# Two Helices on a Sheet: Designing a Binder for Chromophore Lyase CpcS/CpeS

The surface to be covered is mostly β-strand. Its middle is greasy, lined with valine, alanine and phenylalanine, and charged arginines and an aspartate sit around it. The target is the chromophore lyase CpcS/CpeS from Cyanophyceae, a family that helps attach bilin pigments to light-harvesting proteins. The binder is a 63-residue minibinder that lays two helices across this surface.

Every structure and every binding outcome below is a computer prediction, not a laboratory measurement.

Target sequence: MNAEAFFHQSAGRWRSQRVTHHLAFRQAEAGESAIEVRTLELTDPDVLTVCSLHGVDVAQAAGASRVTWQGTMAWDKEGEKQTGSTVMVLVPEDAAGRQGKLLREMGYMEKTPVVGEFHMDAEDALVLVTEYDSLRTEERLWFPQPGVRVRASTVGYGFGGFTMATFAVEVRDGEPQPAPGPSDSPLLSVLGW

Starting binder sequence: MSELIEDVKEKFTKQMMEIMEKFVENEDLSEEEKEEFYKMAYKIIEWLLEQFEKLLEEKEEEQ

In the starting model, helix 1 of the binder sets F12 against the target's W142, V150, F167 and V169. Helix 2 sets L48 and F52 along the neighbouring strands, while E33 and E58 form salt bridges with the target's R26 and R15. This design is the first incumbent. Each round makes its substitutions together on the incumbent of the moment.

## Round 1: L4K, V8M, I44V

In the incumbent, binder L4 rests on the target's P144 and Q145, V8 on P144 and V150, and I44 on V19, H21 and A28. With respect to the target, does the L4K, V8M, I44V variant bind more tightly than the incumbent?

No; binding is predicted to be much weaker, and the starting design stays. The model finds no dependable placement for the variant, so there are no new contacts to read. L4K probably hurts by putting a charge where a nonpolar side chain met proline, though the three changes are not separated.

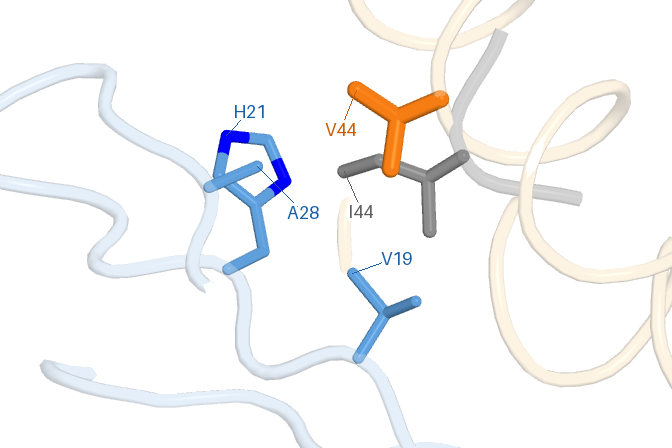
I44V in close-up, with the old side chain gray, the new one orange and the target's V19, H21 and A28 blue, the variant being laid onto the earlier design's pose. These views use one predicted model apiece and draw its polar contacts as dashes; a bond that most other predictions lack is treated as absent in the text.

## Round 2: V8I, E58Q, K59E

V8 touches P144 and V150. E58 forms a salt bridge with the target's R15, and K59 lies against V171 while its side chain hydrogen-bonds to the backbone of R172. Is this variant worth synthesizing if the goal is tighter binding?

No, it probably binds far worse, and the incumbent is unchanged. The predicted complex loses its definition. A likely reason is charge: E58Q gives up the negative partner of R15, and K59E places a negative charge in the neighbourhood of the target's D173.

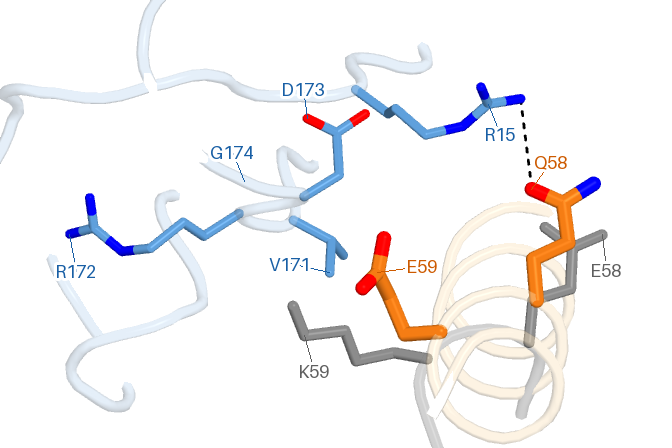
K59E and E58Q in close-up, with the target's R15, V171, R172, D173 and G174.

## Round 3: E33I, F52I, L56F

E33 pairs with the target's R26 in a salt bridge. F52 covers V148, V169 and V171, and L56 only grazes V148 and V171. How would you characterise the impact of E33I, F52I and L56F on the bound state?

The bound state is predicted to be strongly destabilised, so the starting design remains the incumbent. No trustworthy interface emerges. E33I removes the charge that answers R26, which is a plausible part of the loss, but the trio cannot be untangled.

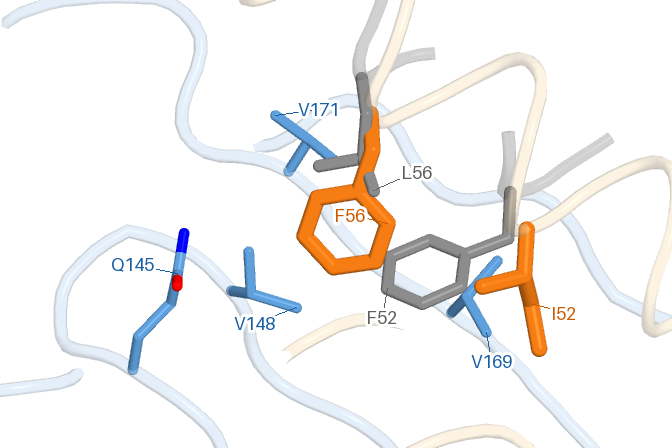
F52I and L56F in close-up, laid onto the earlier design's pose, with the target's Q145, V148, V169 and V171.

## Round 4: F12Y, F52Q, L55R

F12 sits among W142, V150, F167 and V169. F52 covers V148, V169 and V171, and L55 touches R15, Q17 and V171. F12Y, F52Q, L55R: keep or toss, binding-wise?

Toss; predicted binding worsens badly, and the incumbent holds. The variant has no well-defined pose. All three changes add polarity to a largely nonpolar patch, and L55R also brings a positive charge up to the target's own R15, so repulsion may contribute.

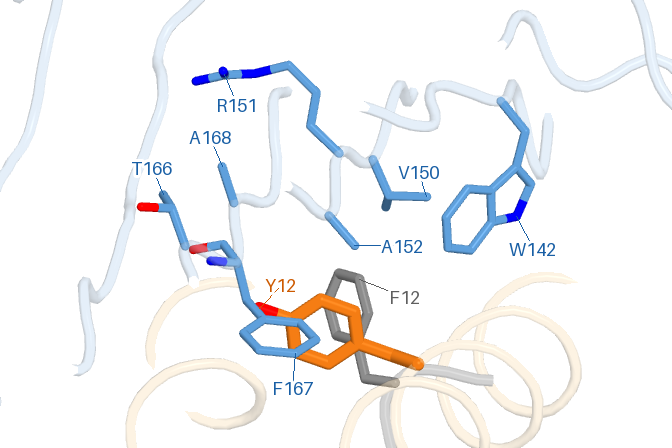
F12Y in close-up, laid onto the earlier design's pose, with the target's W142, V150, R151, A152, T166, F167 and A168.

## Round 5: F12R, N26R, F52Q

F12 and F52 hold the nonpolar contacts just described, while N26, at the end of helix 1, has only a marginal contact with the target's G161. Categorise F12R, N26R, F52Q: affinity-enhancing, affinity-reducing, or affinity-neutral.

Affinity-reducing, by a large predicted margin; the starting design carries on. Again the model cannot settle on a binding mode. The likeliest burden is F12R, which would put a charge among W142, V150 and F167. What N26R does alone cannot be told from this set.

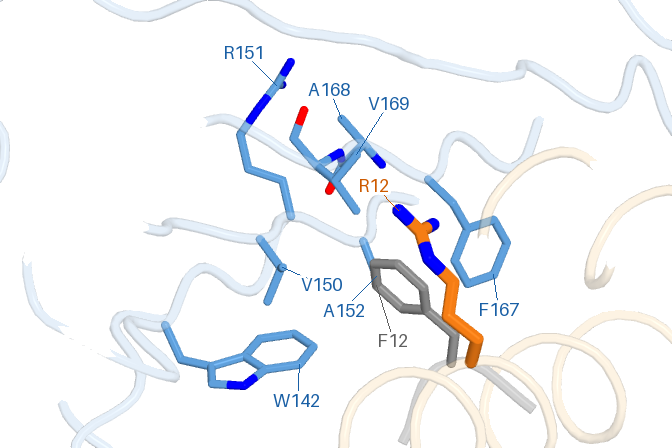
F12R in close-up, laid onto the earlier design's pose, with the target's W142, V150, R151, A152, F167, A168 and V169.

## Round 6: F23I, L48I, F52M

F23 meets the target's L23. L48 spans Q17, R18, V19, F167 and V169, and F52 lies on V148, V169 and V171. With respect to the target, does this variant bind more tightly than the incumbent?

No; it is predicted to bind much more weakly, and the incumbent stays. The pose is not reliable enough to give contacts. Every new side chain is still nonpolar, so polarity is not the explanation; the loss of two aromatic rings and a changed side-chain shape may be.

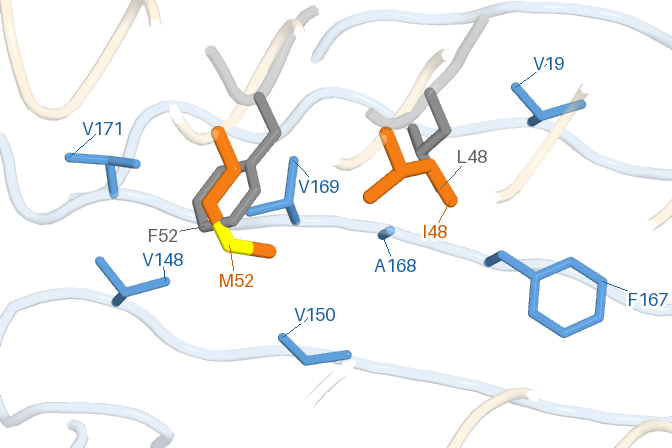
L48I and F52M in close-up, with the target's V19, V148, V150, F167, A168, V169 and V171.

## Round 7: F12Y, K22E, L48F

F12 touches W142, V150, F167 and V169. K22 lies on F162, and L48 spans Q17, R18, V19, F167 and V169. Is the F12Y, K22E, L48F variant worth synthesizing if tighter binding is the goal?

No, it probably binds far worse, so nothing is carried forward. The modelled interface is too uncertain to describe. L48F swaps a medium-sized side chain for a bulkier one in the middle of the contact surface, and crowding there is one possible cause.

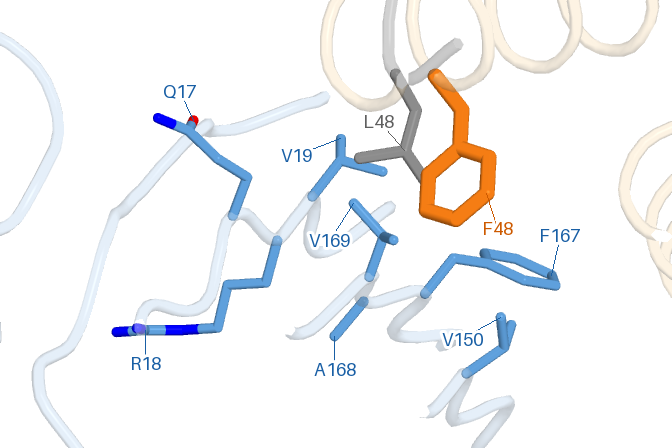
L48F in close-up, with the target's Q17, R18, V19, V150, F167, A168 and V169.

## Round 8: L4N, K11H, F37Y

L4 rests on P144 and Q145, K11 on W142, and F37 on the target's H21 and L23. How would you characterise the impact of these substitutions on the bound state?

It is predicted to be heavily destabilised, and the starting design is still the incumbent. The new side chains cannot be placed with any assurance. L4N and F37Y both bring polar groups to spots where nonpolar ones had been, which may cost favourable packing.

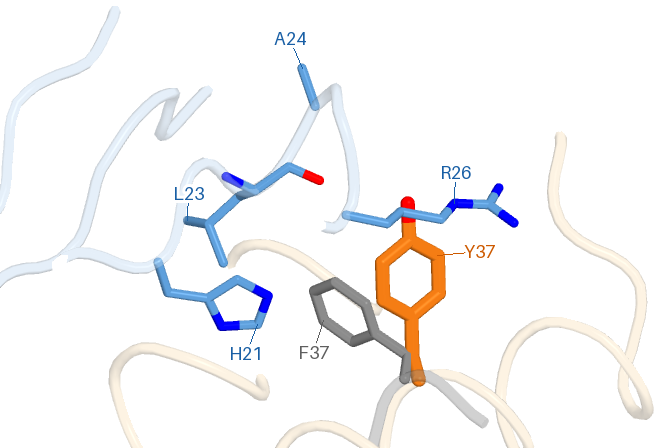
F37Y in close-up, laid onto the earlier design's pose, with the target's H21, L23, A24 and R26.

## Round 9: F12V, Q15E, E58R

F12 fills the space by W142, V150, F167 and V169. Q15 has slight contact with R140, W142, A152 and F167, and E58 forms its salt bridge with R15. F12V, Q15E, E58R: keep or toss?

Toss; binding is expected to be far worse, and the incumbent survives. No stable arrangement is predicted. E58R turns an attraction to R15 into a likely repulsion, and F12V is much smaller than the ring it replaces, but their shares are unknown.

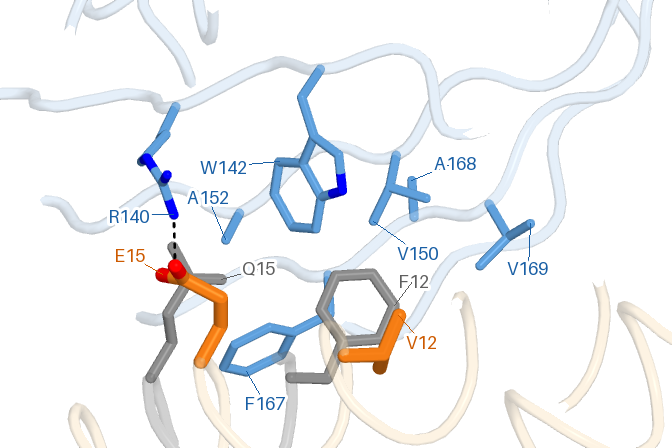
F12V and Q15E in close-up, with the target's R140, W142, V150, A152, F167, A168 and V169.

## Round 10: M16L, K22Q, E33V

M16 touches F167, K22 touches F162, and E33 holds the salt bridge to the target's R26. Categorise M16L, K22Q, E33V: affinity-enhancing, affinity-reducing, or affinity-neutral.

Affinity-reducing, with a large predicted drop; the starting design stays. The variant's position on the target is left unresolved. As with the isoleucine tried earlier at position 33, valine cannot pair with R26, and that lost charge is the clearest suspect.

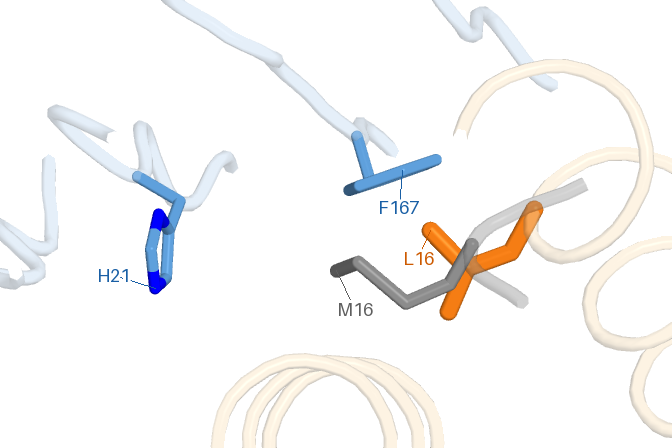
M16L in close-up, with the target's H21 and F167.

## Round 11: M16L, I19M, F23I

All three residues lie on helix 1. M16 meets F167, I19 meets T154, F162, A165 and F167, and F23 meets the target's L23. With respect to the target, does this variant bind more tightly than the incumbent?

No; much weaker binding is predicted, and the incumbent is kept. The model offers no firm pose. These are exchanges of one nonpolar side chain for another, and the contacts do not explain so large a loss.

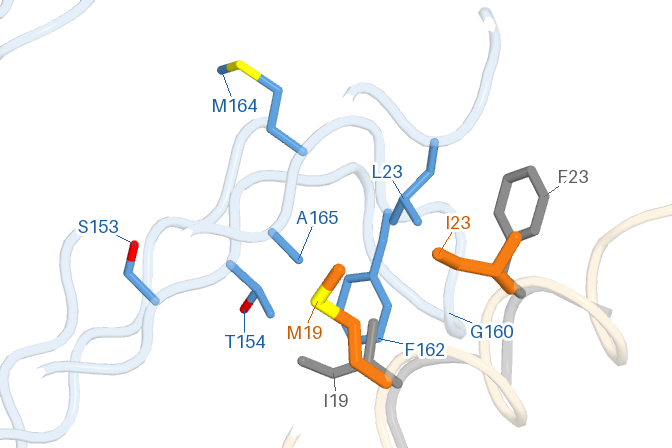
I19M and F23I in close-up, laid onto the earlier design's pose, with the target's L23, S153, T154, G160, F162, M164 and A165.

## Round 12: Q15N, L48D, L56M

Q15 lightly touches R140, W142, A152 and F167. L48 spans Q17, R18, V19, F167 and V169, and L56 skims V148 and V171. Is this variant worth synthesizing for tighter binding?

No, it probably binds far worse, and the starting design remains. The interface cannot be modelled with confidence. L48D is the likeliest source of trouble, since it would bury a negative charge against V19, F167 and V169.

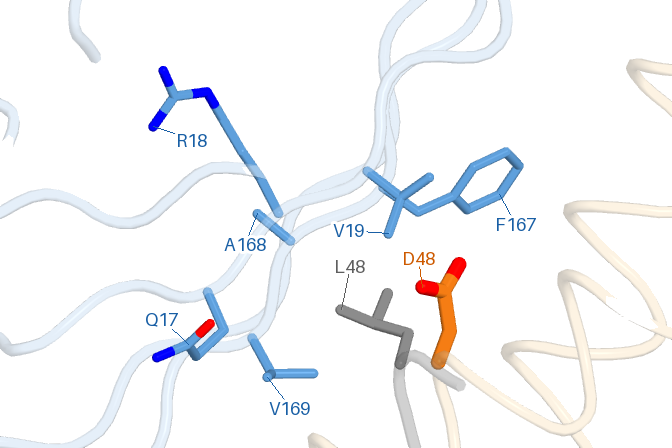
L48D in close-up, laid onto the earlier design's pose, with the target's Q17, R18, V19, F167, A168 and V169.

## Round 13: F12V, I45V, L55S

F12 and L55 hold the contacts described above, and I45 has no lasting contact with the target. How would you characterise the impact of F12V, I45V and L55S on the bound state?

The bound state is predicted to be greatly destabilised; the incumbent does not change. No clear binding geometry is found. All three side chains shrink, so less nonpolar surface is available for the target, a plausible but unseparated cause.

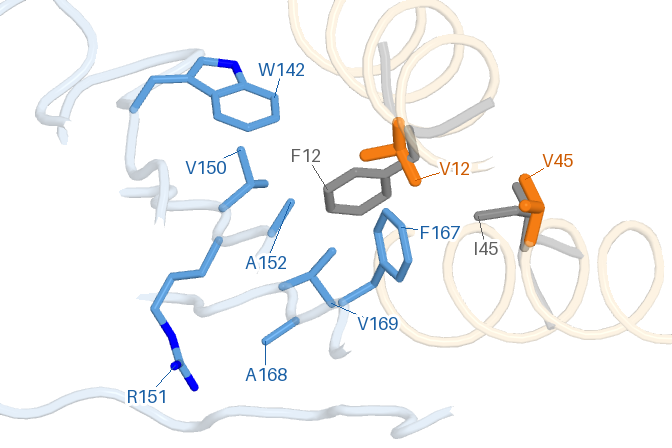
F12V and I45V in close-up, laid onto the earlier design's pose, with the target's W142, V150, R151, A152, F167, A168 and V169.

## Round 14: K22E, K59Y, E62R

K22 touches F162. K59 lies on V171 and hydrogen-bonds to the backbone of R172, and E62 sits uncomfortably near the target's D173, negative beside negative. K22E, K59Y, E62R: keep or toss, binding-wise?

Keep; predicted binding improves, and this variant becomes the incumbent. E22 still touches F162. Y59 gives up the hydrogen bond but reaches G147 as well as V171. R62 forms a salt bridge with D173, though it also lies near the like-charged R15. Replacing repulsion with attraction at D173 probably helps, but the set does not show how much each change adds.

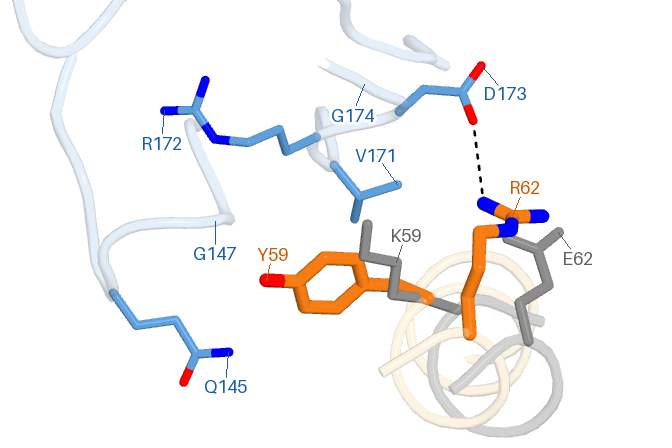
K59Y and E62R in close-up, with the target's Q145, G147, V171, R172, D173 and G174.

## Round 15: E33M, I44F, Y59W

On the new incumbent, E33 pairs with R26, I44 touches V19 and H21, and Y59 touches G147 and V171. Categorise E33M, I44F, Y59W: affinity-enhancing, affinity-reducing, or affinity-neutral.

Affinity-reducing, and strongly so by prediction; the round 14 design stays. W59 actually gains V148 and a side-chain hydrogen bond to the backbone of R172. However, M33 has no steady contact, F44 keeps only V19, and the whole binder shifts, with V8 losing V150. The missing E33–R26 salt bridge is a likely contributor.

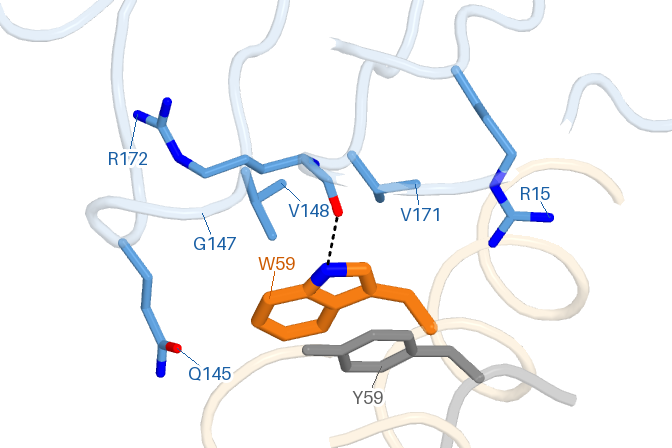
Y59W in close-up, the old binder laid onto the new pose, with the target's R15, Q145, G147, V148, V171 and R172.

## Round 16: E22D, N26D, L56W

E22 touches F162, N26 has a faint contact with G160 and G161, and L56 skims V148 and V171. With respect to the target, does this variant bind more tightly than the incumbent?

No; binding is predicted to be much weaker, and the round 14 design is retained. The model no longer supports a definite pose. L56W brings a far larger side chain to a position with only light contact, so a clash is possible, but nothing here isolates it.

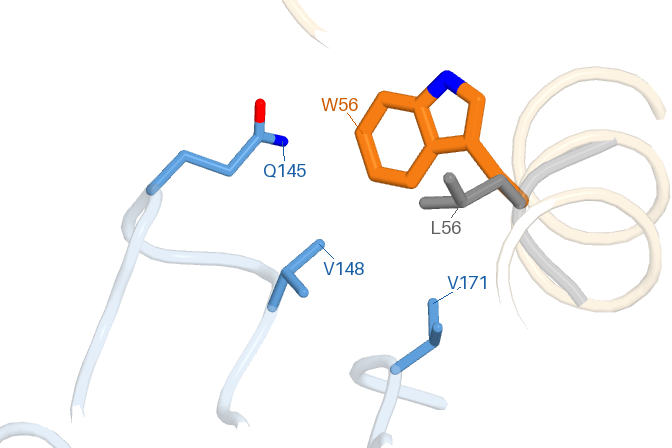
L56W in close-up, with the target's Q145, V148 and V171.

## Round 17: E18Y, N26R, L49M

Neither E18 nor L49 has a steady contact with the target, and N26 only grazes G160 and G161. Is the E18Y, N26R, L49M variant worth synthesizing if the goal is tighter binding?

Yes, likely worth it: binding is predicted to improve, and this variant becomes the incumbent. Y18 now lies on F162, R26 of the binder settles on G161, and M49 gains a slight contact with V169. The likely benefit is that idle positions now add contact, including an aromatic residue beside F162, though the credit is shared.

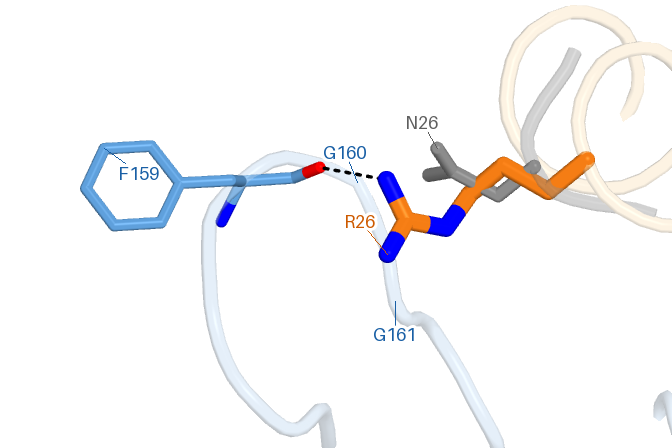
N26R in close-up, with the target's F159, G160 and G161.

## Round 18: F37I, E58H, R62K

F37 touches H21, L23 and the target's R26. E58 holds R15 in a salt bridge. R62 pairs with D173 and hydrogen-bonds to the backbone of R172, despite lying near R15. How would you characterise the impact of these substitutions on the bound state?

It is predicted to be essentially unaltered, so the round 17 design stays. I37 keeps only R26, H58 loses the salt bridge, and K62 keeps its own with D173. Binder E36 gains a salt bridge with R26, which may offset some of the loss.

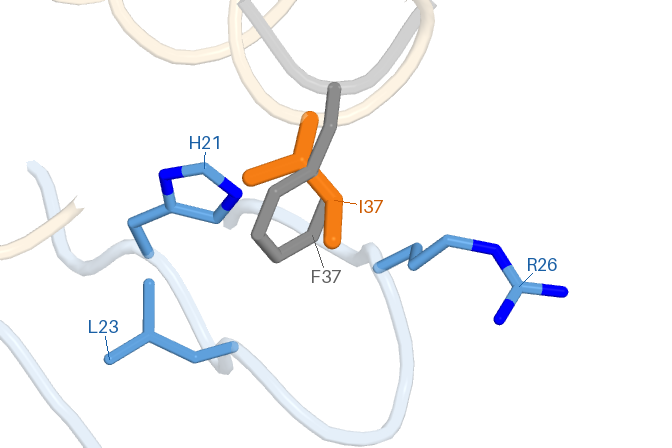
F37I in close-up, with the target's H21, L23 and R26.

## The final design

The round 17 variant is the overall best, with a large predicted gain over the start. It carries E18Y, K22E, N26R, L49M, K59Y and E62R.

Final binder sequence: MSELIEDVKEKFTKQMMYIMEEFVEREDLSEEEKEEFYKMAYKIIEWLMEQFEKLLEEYEERQ

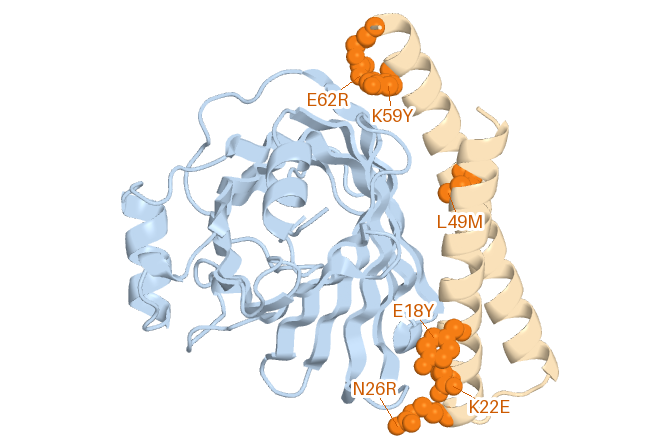
The whole final complex, with the target pale blue, the binder pale orange and the side chains that differ from the start shown as orange spheres.

## What this target wants from a binder

The predictions favor a nonpolar core across both helices. F12, L48 and F52 meet the target's V150, F167, V169 and V148, with L55 beside them. Every replacement tried at these four positions, whether polar, charged, smaller or differently shaped, falls in a set that fares far worse. None was tested alone, so the safest reading is to leave them as they are.

Around that core, charge should be matched. A negative residue at 33 suits the target's R26, and each nonpolar substitute there belongs to a failing set. A negative residue at 58 suits R15; glutamine and arginine appear in failing sets, though histidine appears in a neutral one. At 62, a positive residue suits D173, with arginine in an improving set and lysine in the neutral one.

The edges offer room to gain. Tyrosine at 59 and at 18 adds contact at G147 and F162, and arginine at 26 reaches G161. Position 26 also shows the limit: the same arginine appears in a failing set alongside changes to F12 and F52. Glutamate at 22 likewise appears in both a failing and an improving set, so neither result belongs to it alone.

What to avoid, on these predictions, is disturbing the nonpolar core, placing like charges together at R15 or D173, and leaving R26 without a partner.